Client: Which surface of the target does this minibinder cover? The target is a DNA-directed RNA polymerase sigma-70 factor from Actinomycetes.

Target sequence: MAELEAEFAAYFAARVSVVRRLAYALCGSWHTADDLVQITFVKLYPRWRRVRRDAAVDAYVRRILINSYLTHLRKHRHEQVVAELPESAAPVADSHEDLGHALRQLPPQQRAVVVLRHLEDLPVAEVAELLQVAEGTVKSQSARGIAALRAAMSKQPGEV

Starting binder sequence: MSYNPVREEVVDIEEEYPGVALIYYIFAKKYLLKLGYSSEYLEELKRRIESKDEKTRREGYRELFELMRIALRQLP

This is the structural model for those sequences.
């Protein structure tokens, strides 16, 4: 294996778990998250020689993931409306409340804003650029998303 | 045949997959062997992703994409 390819393989191995968790936080499905992870590194590979020594390589990888996620949202917009019908999912009585469950309750745009603003600690301006929305939209979606998370986390399953 | 927009996006990027194919294969193989996949099957997959025949190679990439999803589930 060439040294450049070995460095990419090492970077992939070191970052795949972090990228995977971010993808899951955004999309709420491990199936989709793992597809987005593969797409992200496929798109990174042709640019690896250029970006590998850039201090911002992790931010570049995050941008690829976000762009791939936004493409996924656009293609699924029609399906999300149809998939509102209840499914016969095997409901596991989950006695644990977690942030992941509450995040899945958010509309996708609010979830992305909350994840980037509060899990990734990105400034409003950067989130606005990543998501291609106005800064005012980021602020309002963040406020609504946080309020919805607080409400969802206060209503724990299994009570009454 | 179920509709999956992410899979359609993967099909659109199959032309870029050759760059990562061997790296993905090496990563996935270690987990797939633990899950009981035969080394003979995996060696045949490797031959397909390295094939000079474009159709065979692309079919190998699609199969590897699915196997990568399985391998990624093994991460903590």
């Amino acid at each position: 294996m060439a040294e450049l390819e070995a460095e990419f393989a090492a970077y992939f191995a070191a970052r795949v778990s972090v990228v995977r968790r971010l993808a899951y936080a955004l999309c709420g499905s491990w199936h989709t998250a793992d597809d987005l992870v593969q797409i992200t590194f496929v798109k990174l590979y042709p640019r690896w020689r250029r970006v590998r020594r850039d201090a911002a390589v992790d931010a570049y990888v995050r941008r690829i993931l976000i762009n791939s996620y936004l493409t996924h949202l656009r293609k699924h917009r029609h399906e999300q409306v149809v998939a509102e019908l209840p499914e016969s999912a095997a409901p596991v009585a989950d006695s644990h409340e977690d942030l992941g469950h509450a995040l899945r309750q958010l509309p996708p745009q609010q979830r992305a804003v909350v994840v980037l603003r509060h899990l990734e600690d990105l400034p409003v301006a950067e989130v606005a650029e990543l998501l291609q929305v106005a800064e005012g939209t980021v602020k309002s979606q963040s406020a609504r998303g946080i309020a919805a998370l607080r409400a969802a986390m206060s209503k724990q399953p299994g009570e009454v | 045949m179920s509709y999956n927009p992410v899979r359609e996006e993967v099909v659109d990027i199959e032309e870029e997959y050759p760059g990562v194919a061997l790296i993905y294969y090496i990563f996935a193989k270690k987990y797939l062997l633990k899950l009981g996949y035969s080394s003979e099957y995996l060696e045949e997959l490797k031959r397909r992703i390295e094939s000079k025949d474009e159709k065979t190679r692309r079919e190998g990439y699609r199969e590897l994409f699915e196997l990568m999803r399985i391998a990624l589930r093994q991460l903590p």

Consultant: The 76-residue binder covers a helical surface. The target offers a hydrophobic patch that includes Phe8, Phe12, Ile39, Phe41, Val42 and Tyr45, with polar His31, Asp34, Asp35 and Gln38 alongside. The binder meets it mainly with helices 1, 2 and 4. All structures and outcomes here are computed predictions, not experimental measurements.

Client: Take the best design so far as the baseline for each step. What does V6I do in the binder's helix 1?

Consultant: It comes out far ahead in the prediction. Val6 rests against the target's Asp35, while Ile6 also reaches Ile39 and His72. The extra carbon probably fills the space between these side chains better. Nearby contacts adjust too: binder Val10 gains target Val42, although binder Tyr17 loses its hydrogen bond to target Gln38. Ile6 joins the baseline.

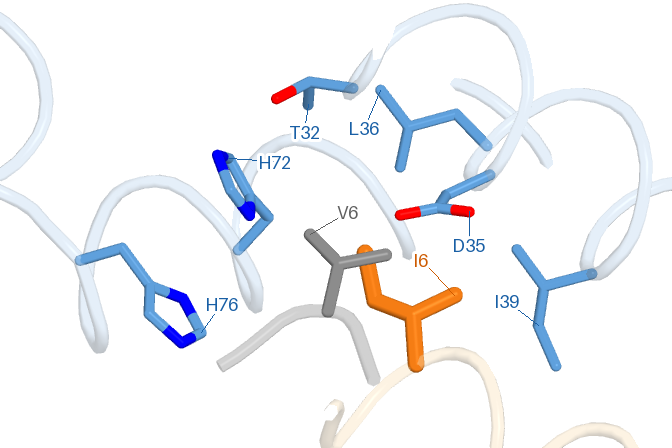
V6I, with the old side chain gray, the new one orange and target residues, including Asp35, Ile39 and His72, blue. Only one of the repeated predictions is pictured each time, with dashes for its possible hydrogen bonds; the text counts only contacts that most of the models share.

Client: What about I6S at the same position?

Consultant: The prediction puts it far behind. Serine keeps none of isoleucine's contacts with target Asp35, Ile39 and His72. The binder shifts, and its Val10 leaves target Ile39 and Val42. A small polar side chain seems unable to seat this part of the helix, so Ile6 stays.

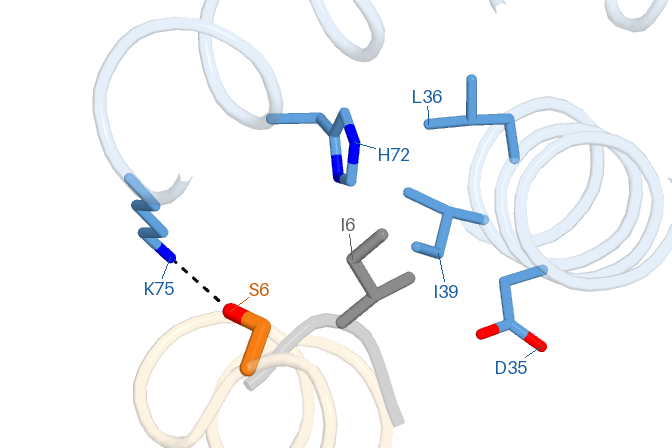
I6S beside target Asp35, Ile39 and His72.

Client: How does F65Y fare in helix 4?

Consultant: This step comes out far behind. The backbone of binder Phe65 hydrogen-bonds to target Gln38. With tyrosine the binder is repositioned, and the ring lies against target Leu99 and Met153 instead. The added hydroxyl may be hard to accommodate at the original site.

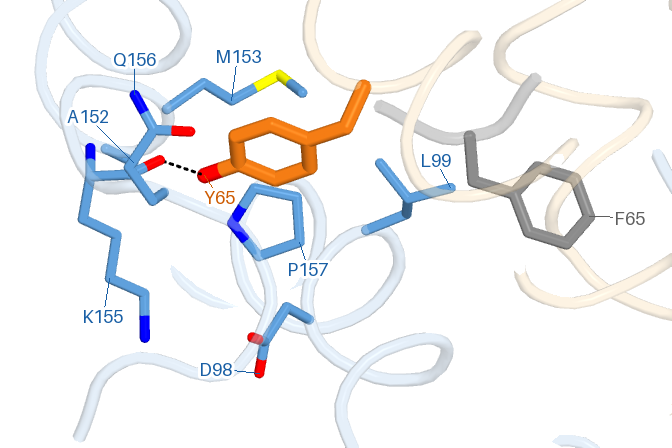
F65Y near target Leu99 and Met153, with the old binder laid onto the new pose.

Client: And R69K, also in helix 4?

Consultant: It falls far behind in the prediction. Binder Arg69 touches target His31 and Asp34, hydrogen-bonds to His31 and forms a salt bridge with Asp35. The lysine variant cannot be placed reliably, so its contacts are unknown. Both side chains are positive, which suggests that charge alone is not enough here.

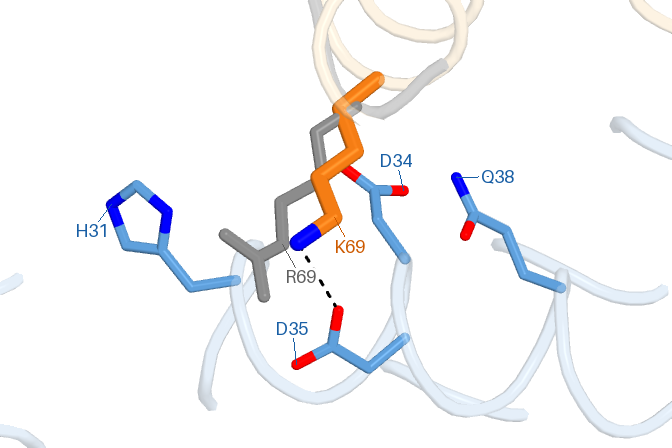
R69K with target His31, Asp34, Asp35 and Gln38.

Client: What happens with E9S in helix 1?

Consultant: That change comes out far behind. Binder Glu9 lies along target Ile39 and makes a salt bridge with Lys43, whereas serine only grazes target Ile39 and Lys75. Glutamate appears to do two jobs, packing with its carbon stem and pairing with its charged tip. Serine is too short for one and lacks the charge for the other.

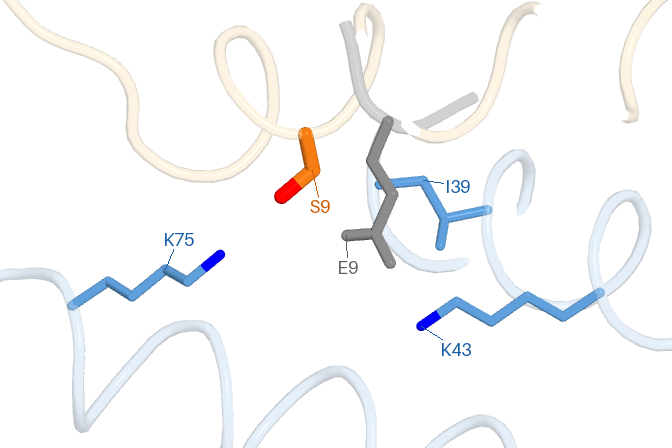
E9S near target Ile39, Lys43 and Lys75.

Client: Where does E54K, in helix 4, land?

Consultant: It comes out ahead in the prediction. Neither glutamate nor lysine keeps a steady hold on the target from this position. Elsewhere, binder Phe65 gains packing against target Asp35 and Gln38, while binder Arg69 loses touch with target Asp34. The charge reversal might act indirectly, but the contacts do not establish a cause. The baseline now carries Ile6 and Lys54.

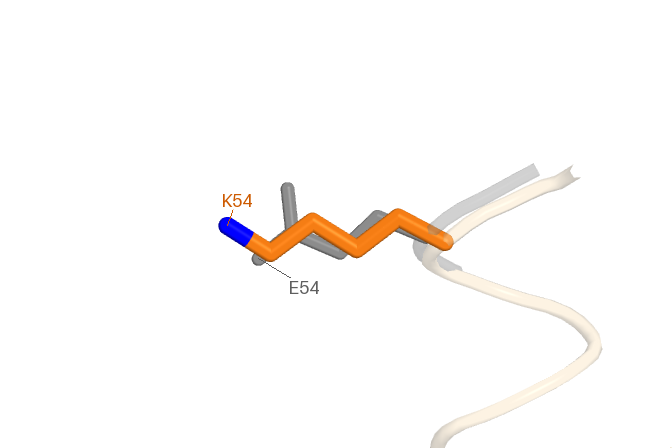
E54K, with no target residue close enough to be drawn.

Client: On that baseline, what does I6D do?

Consultant: It ends up far behind. Aspartate gives up isoleucine's packing on target Asp35, Ile39 and His72. Binder Asn4 also loses its hydrogen bond to target Asp35, and binder Glu9 its salt bridge. As with serine, the loss of hydrophobic bulk is a likely cause, perhaps compounded by repulsion from Asp35.

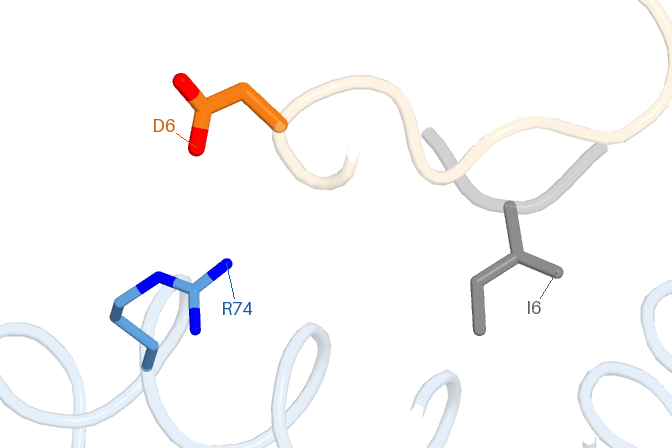
I6D near target Arg74, with the old binder laid onto the new pose.

Client: How about V20I in helix 2?

Consultant: In the prediction it comes out far behind. Binder Val20 sits among target Phe8, Val42 and Tyr45. Isoleucine keeps those neighbours and adds Phe41, so the contacts alone do not explain the drop. Crowding of an already snug site is one possibility, since touching more residues need not mean fitting better.

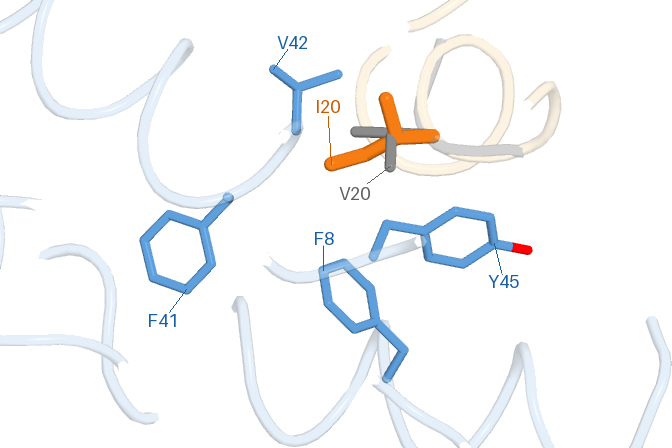
V20I among target Phe8, Phe41, Val42 and Tyr45.

Client: What is the effect of Y24N, a turn along that helix?

Consultant: It comes out about level with the baseline. Binder Tyr24 lies against target Phe12, Gln38, Phe41 and Val42 and hydrogen-bonds to the Gln38 backbone. Asparagine merely brushes Val42. Why so much lost contact costs so little is unclear, but a well-connected residue is not necessarily an essential one. The baseline keeps Tyr24.

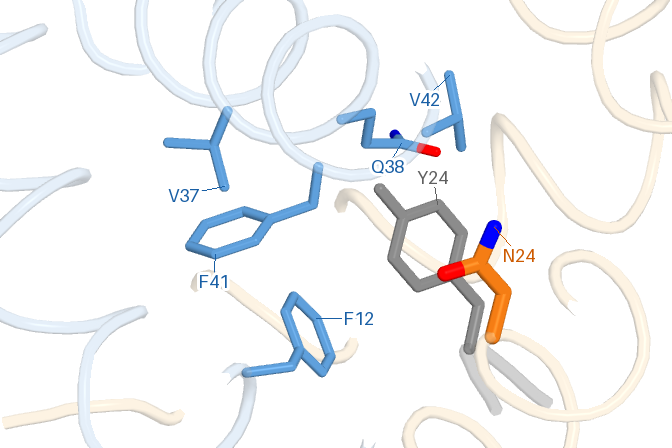
Y24N facing target Phe12, Gln38, Phe41 and Val42.

Client: Back in helix 1, how does E9I compare?

Consultant: The prediction places it behind. Isoleucine preserves glutamate's packing on target Ile39 but cannot make the salt bridge to Lys43, and binder Val10 loses target Gln38 and Ile39. The setback is smaller than with serine, consistent with packing and charge each contributing.

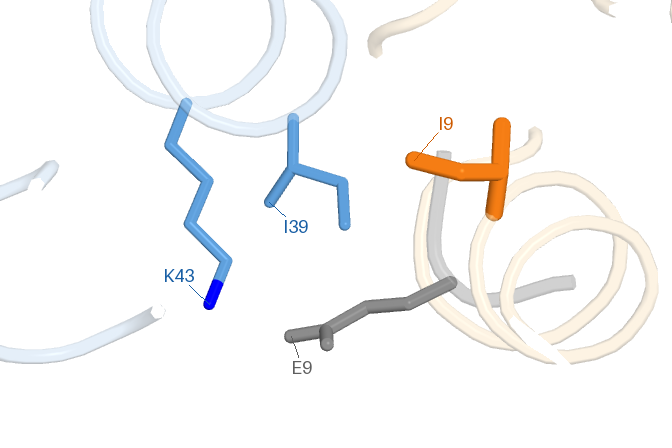
E9I beside target Ile39 and Lys43.

Client: And V20K in helix 2?

Consultant: That variant comes out far behind. Of valine's target partners, Phe8, Val42 and Tyr45, lysine retains only Tyr45. A long, charged side chain is probably a poor match for this hydrophobic site. Taken with V20I, the result suggests that the position needs something both compact and nonpolar.

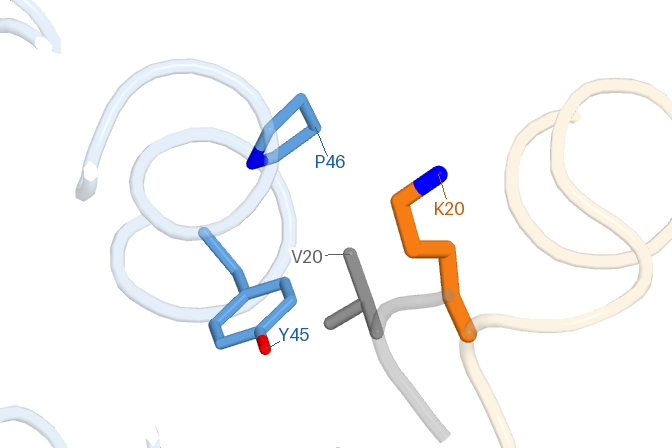
V20K near target Tyr45 and Pro46, with the old binder laid onto the new pose.

Client: What does F27N do, further along helix 2?

Consultant: It drops far behind in the prediction. Binder Phe27 packs against target Phe12, while asparagine only skims target Ala9 and Ala13. Binder Met68 picks up a contact with Phe12, but apparently does not make up the difference. A small amide likely cannot cover that aromatic surface as the ring does.

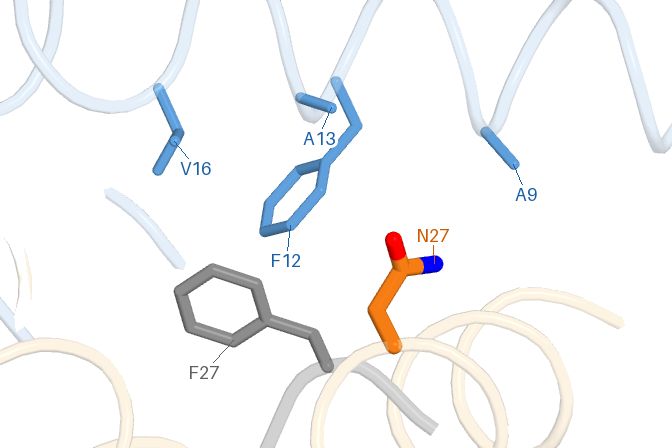
F27N with target Ala9, Phe12, Ala13 and Val16.

Client: How does R69H turn out in helix 4?

Consultant: The two designs come out roughly even. Arginine hydrogen-bonds to target His31 and pairs with Asp35; histidine lies against His31, Asp34 and Asp35 and hydrogen-bonds to Asp35. Given the lysine result, a flat group able to form hydrogen bonds may matter more than a full positive charge. Arg69 remains in the baseline.

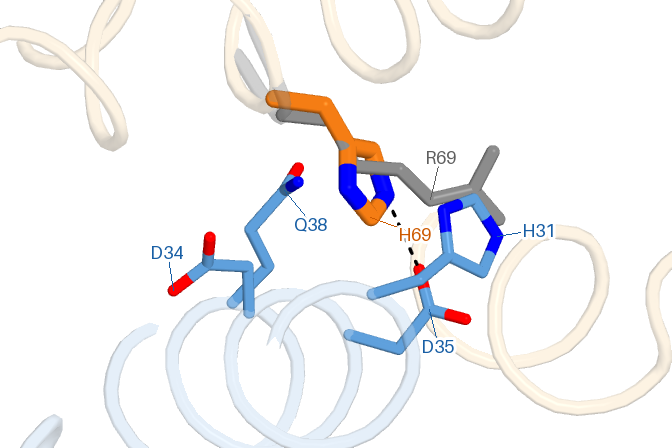
R69H beside target His31, Asp34 and Asp35.

Client: What about G19Y, in the loop before helix 2?

Consultant: This change comes out far behind. Binder Gly19 scarcely meets target Tyr45, and tyrosine packs against it. However, binder Asn4, Val10 and Ile13 lose their respective contacts with target Asp35, Gln38 and Lys43. Glycine's small size or backbone freedom may be what lets the loop position helix 1.

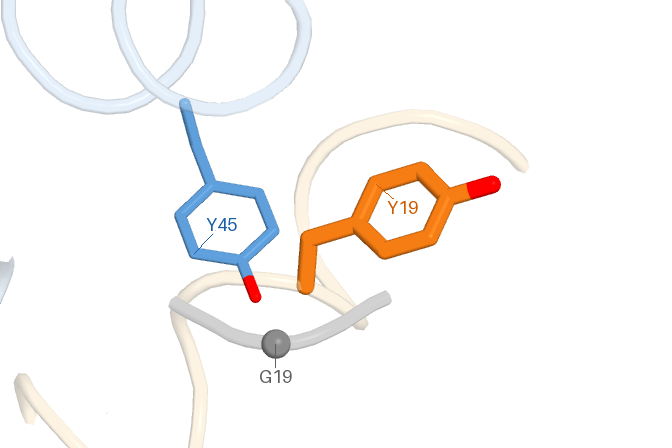
G19Y next to target Tyr45.

Client: Where does E14D, in helix 1, leave the design?

Consultant: Far behind the baseline in the prediction. Binder Glu14 has only a glancing contact with target Val42, and aspartate has no lasting one. The binder moves, taking its Ile6 off target Asp35 and Ile39. Aspartate is less suited to helices than glutamate, which could contribute, but the direct contacts do not account for the shift.

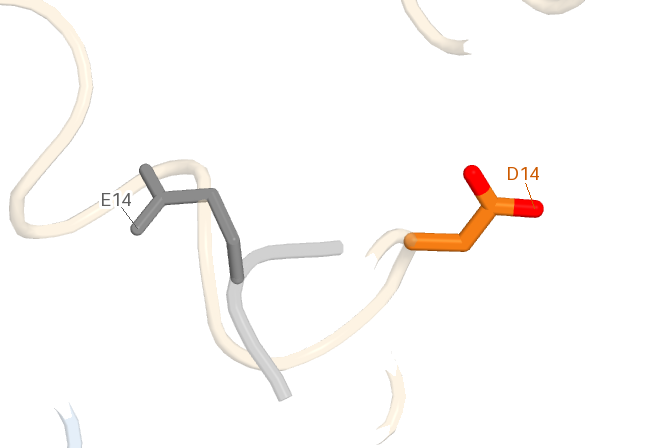
E14D, with the old binder laid onto the new pose and no target residue near enough to draw.

Client: How does Y24W fare in helix 2?

Consultant: It comes out about level. Tryptophan keeps tyrosine's packing on target Phe12, Phe41 and Val42, but loses Gln38, including the backbone hydrogen bond. Asparagine also lacks that bond, so it appears dispensable. The baseline is unchanged.

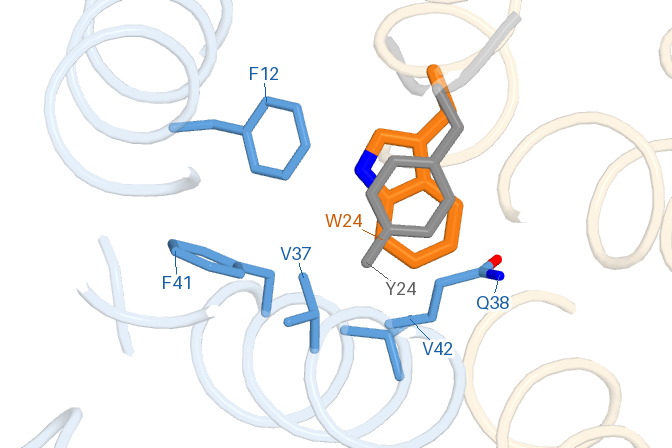
Y24W facing target Phe12, Gln38, Phe41 and Val42.

Client: And I23R, the neighbouring position?

Consultant: That step comes out far behind in the prediction. Binder Ile23 rests on target Phe8 and Ala9, whereas arginine lies against Tyr45 in a shifted pose. Binder Val20 loses target Phe8, and binder Tyr24 loses target Phe12. A long, charged side chain probably unsettles helix 2 on the hydrophobic patch.

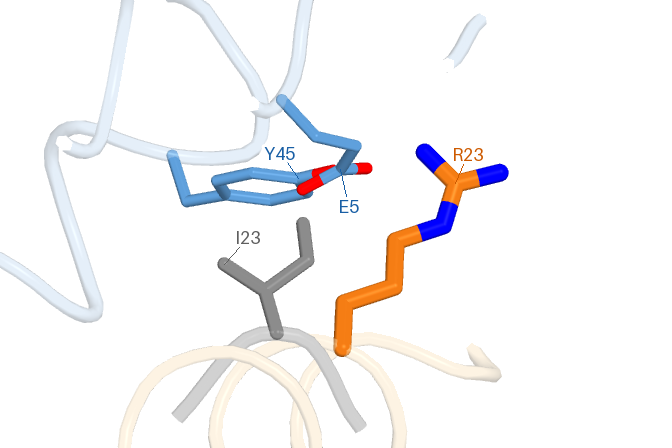
I23R near target Glu5 and Tyr45, with the old binder laid onto the new pose.

Client: Which design is best overall?

Consultant: The one carrying V6I and E54K. It comes out far ahead of the start, with a confidently predicted interface.

Its sequence: MSYNPIREEVVDIEEEYPGVALIYYIFAKKYLLKLGYSSEYLEELKRRIESKDKKTRREGYRELFELMRIALRQLP

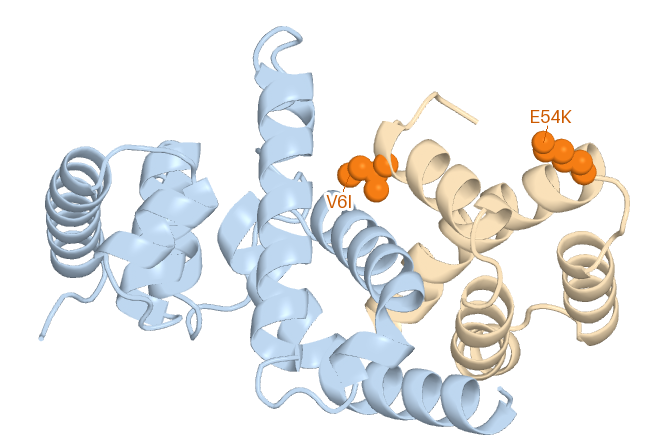
The whole final complex, with the target pale blue, the binder pale orange and the changed side chains, Ile6 and Lys54, as orange spheres.

Client: What does this target want from a binder?

Consultant: On binder helix 1, the predictions favor isoleucine at position 6, reaching target Ile39 and His72, and glutamate at 9, combining packing with a salt bridge to target Lys43. On helix 2, they favor compact Val20, nonpolar Ile23 and aromatic Phe27 over the patch around target Phe8 and Phe12. Binder position 24 is more forgiving, accepting asparagine or tryptophan.

On helix 4, they favor Phe65 by target Gln38, and arginine or histidine at 69 facing target His31 and Asp35. Binder Lys54, Gly19 and Glu14 are preferred despite little or no direct contact.

The predictions argue against small polar residues at binder positions 6, 9 and 27, and long positive ones at 20 and 23. They also warn against assuming that a similar side chain is safe, since V20I, F65Y, R69K and E14D all come out far behind.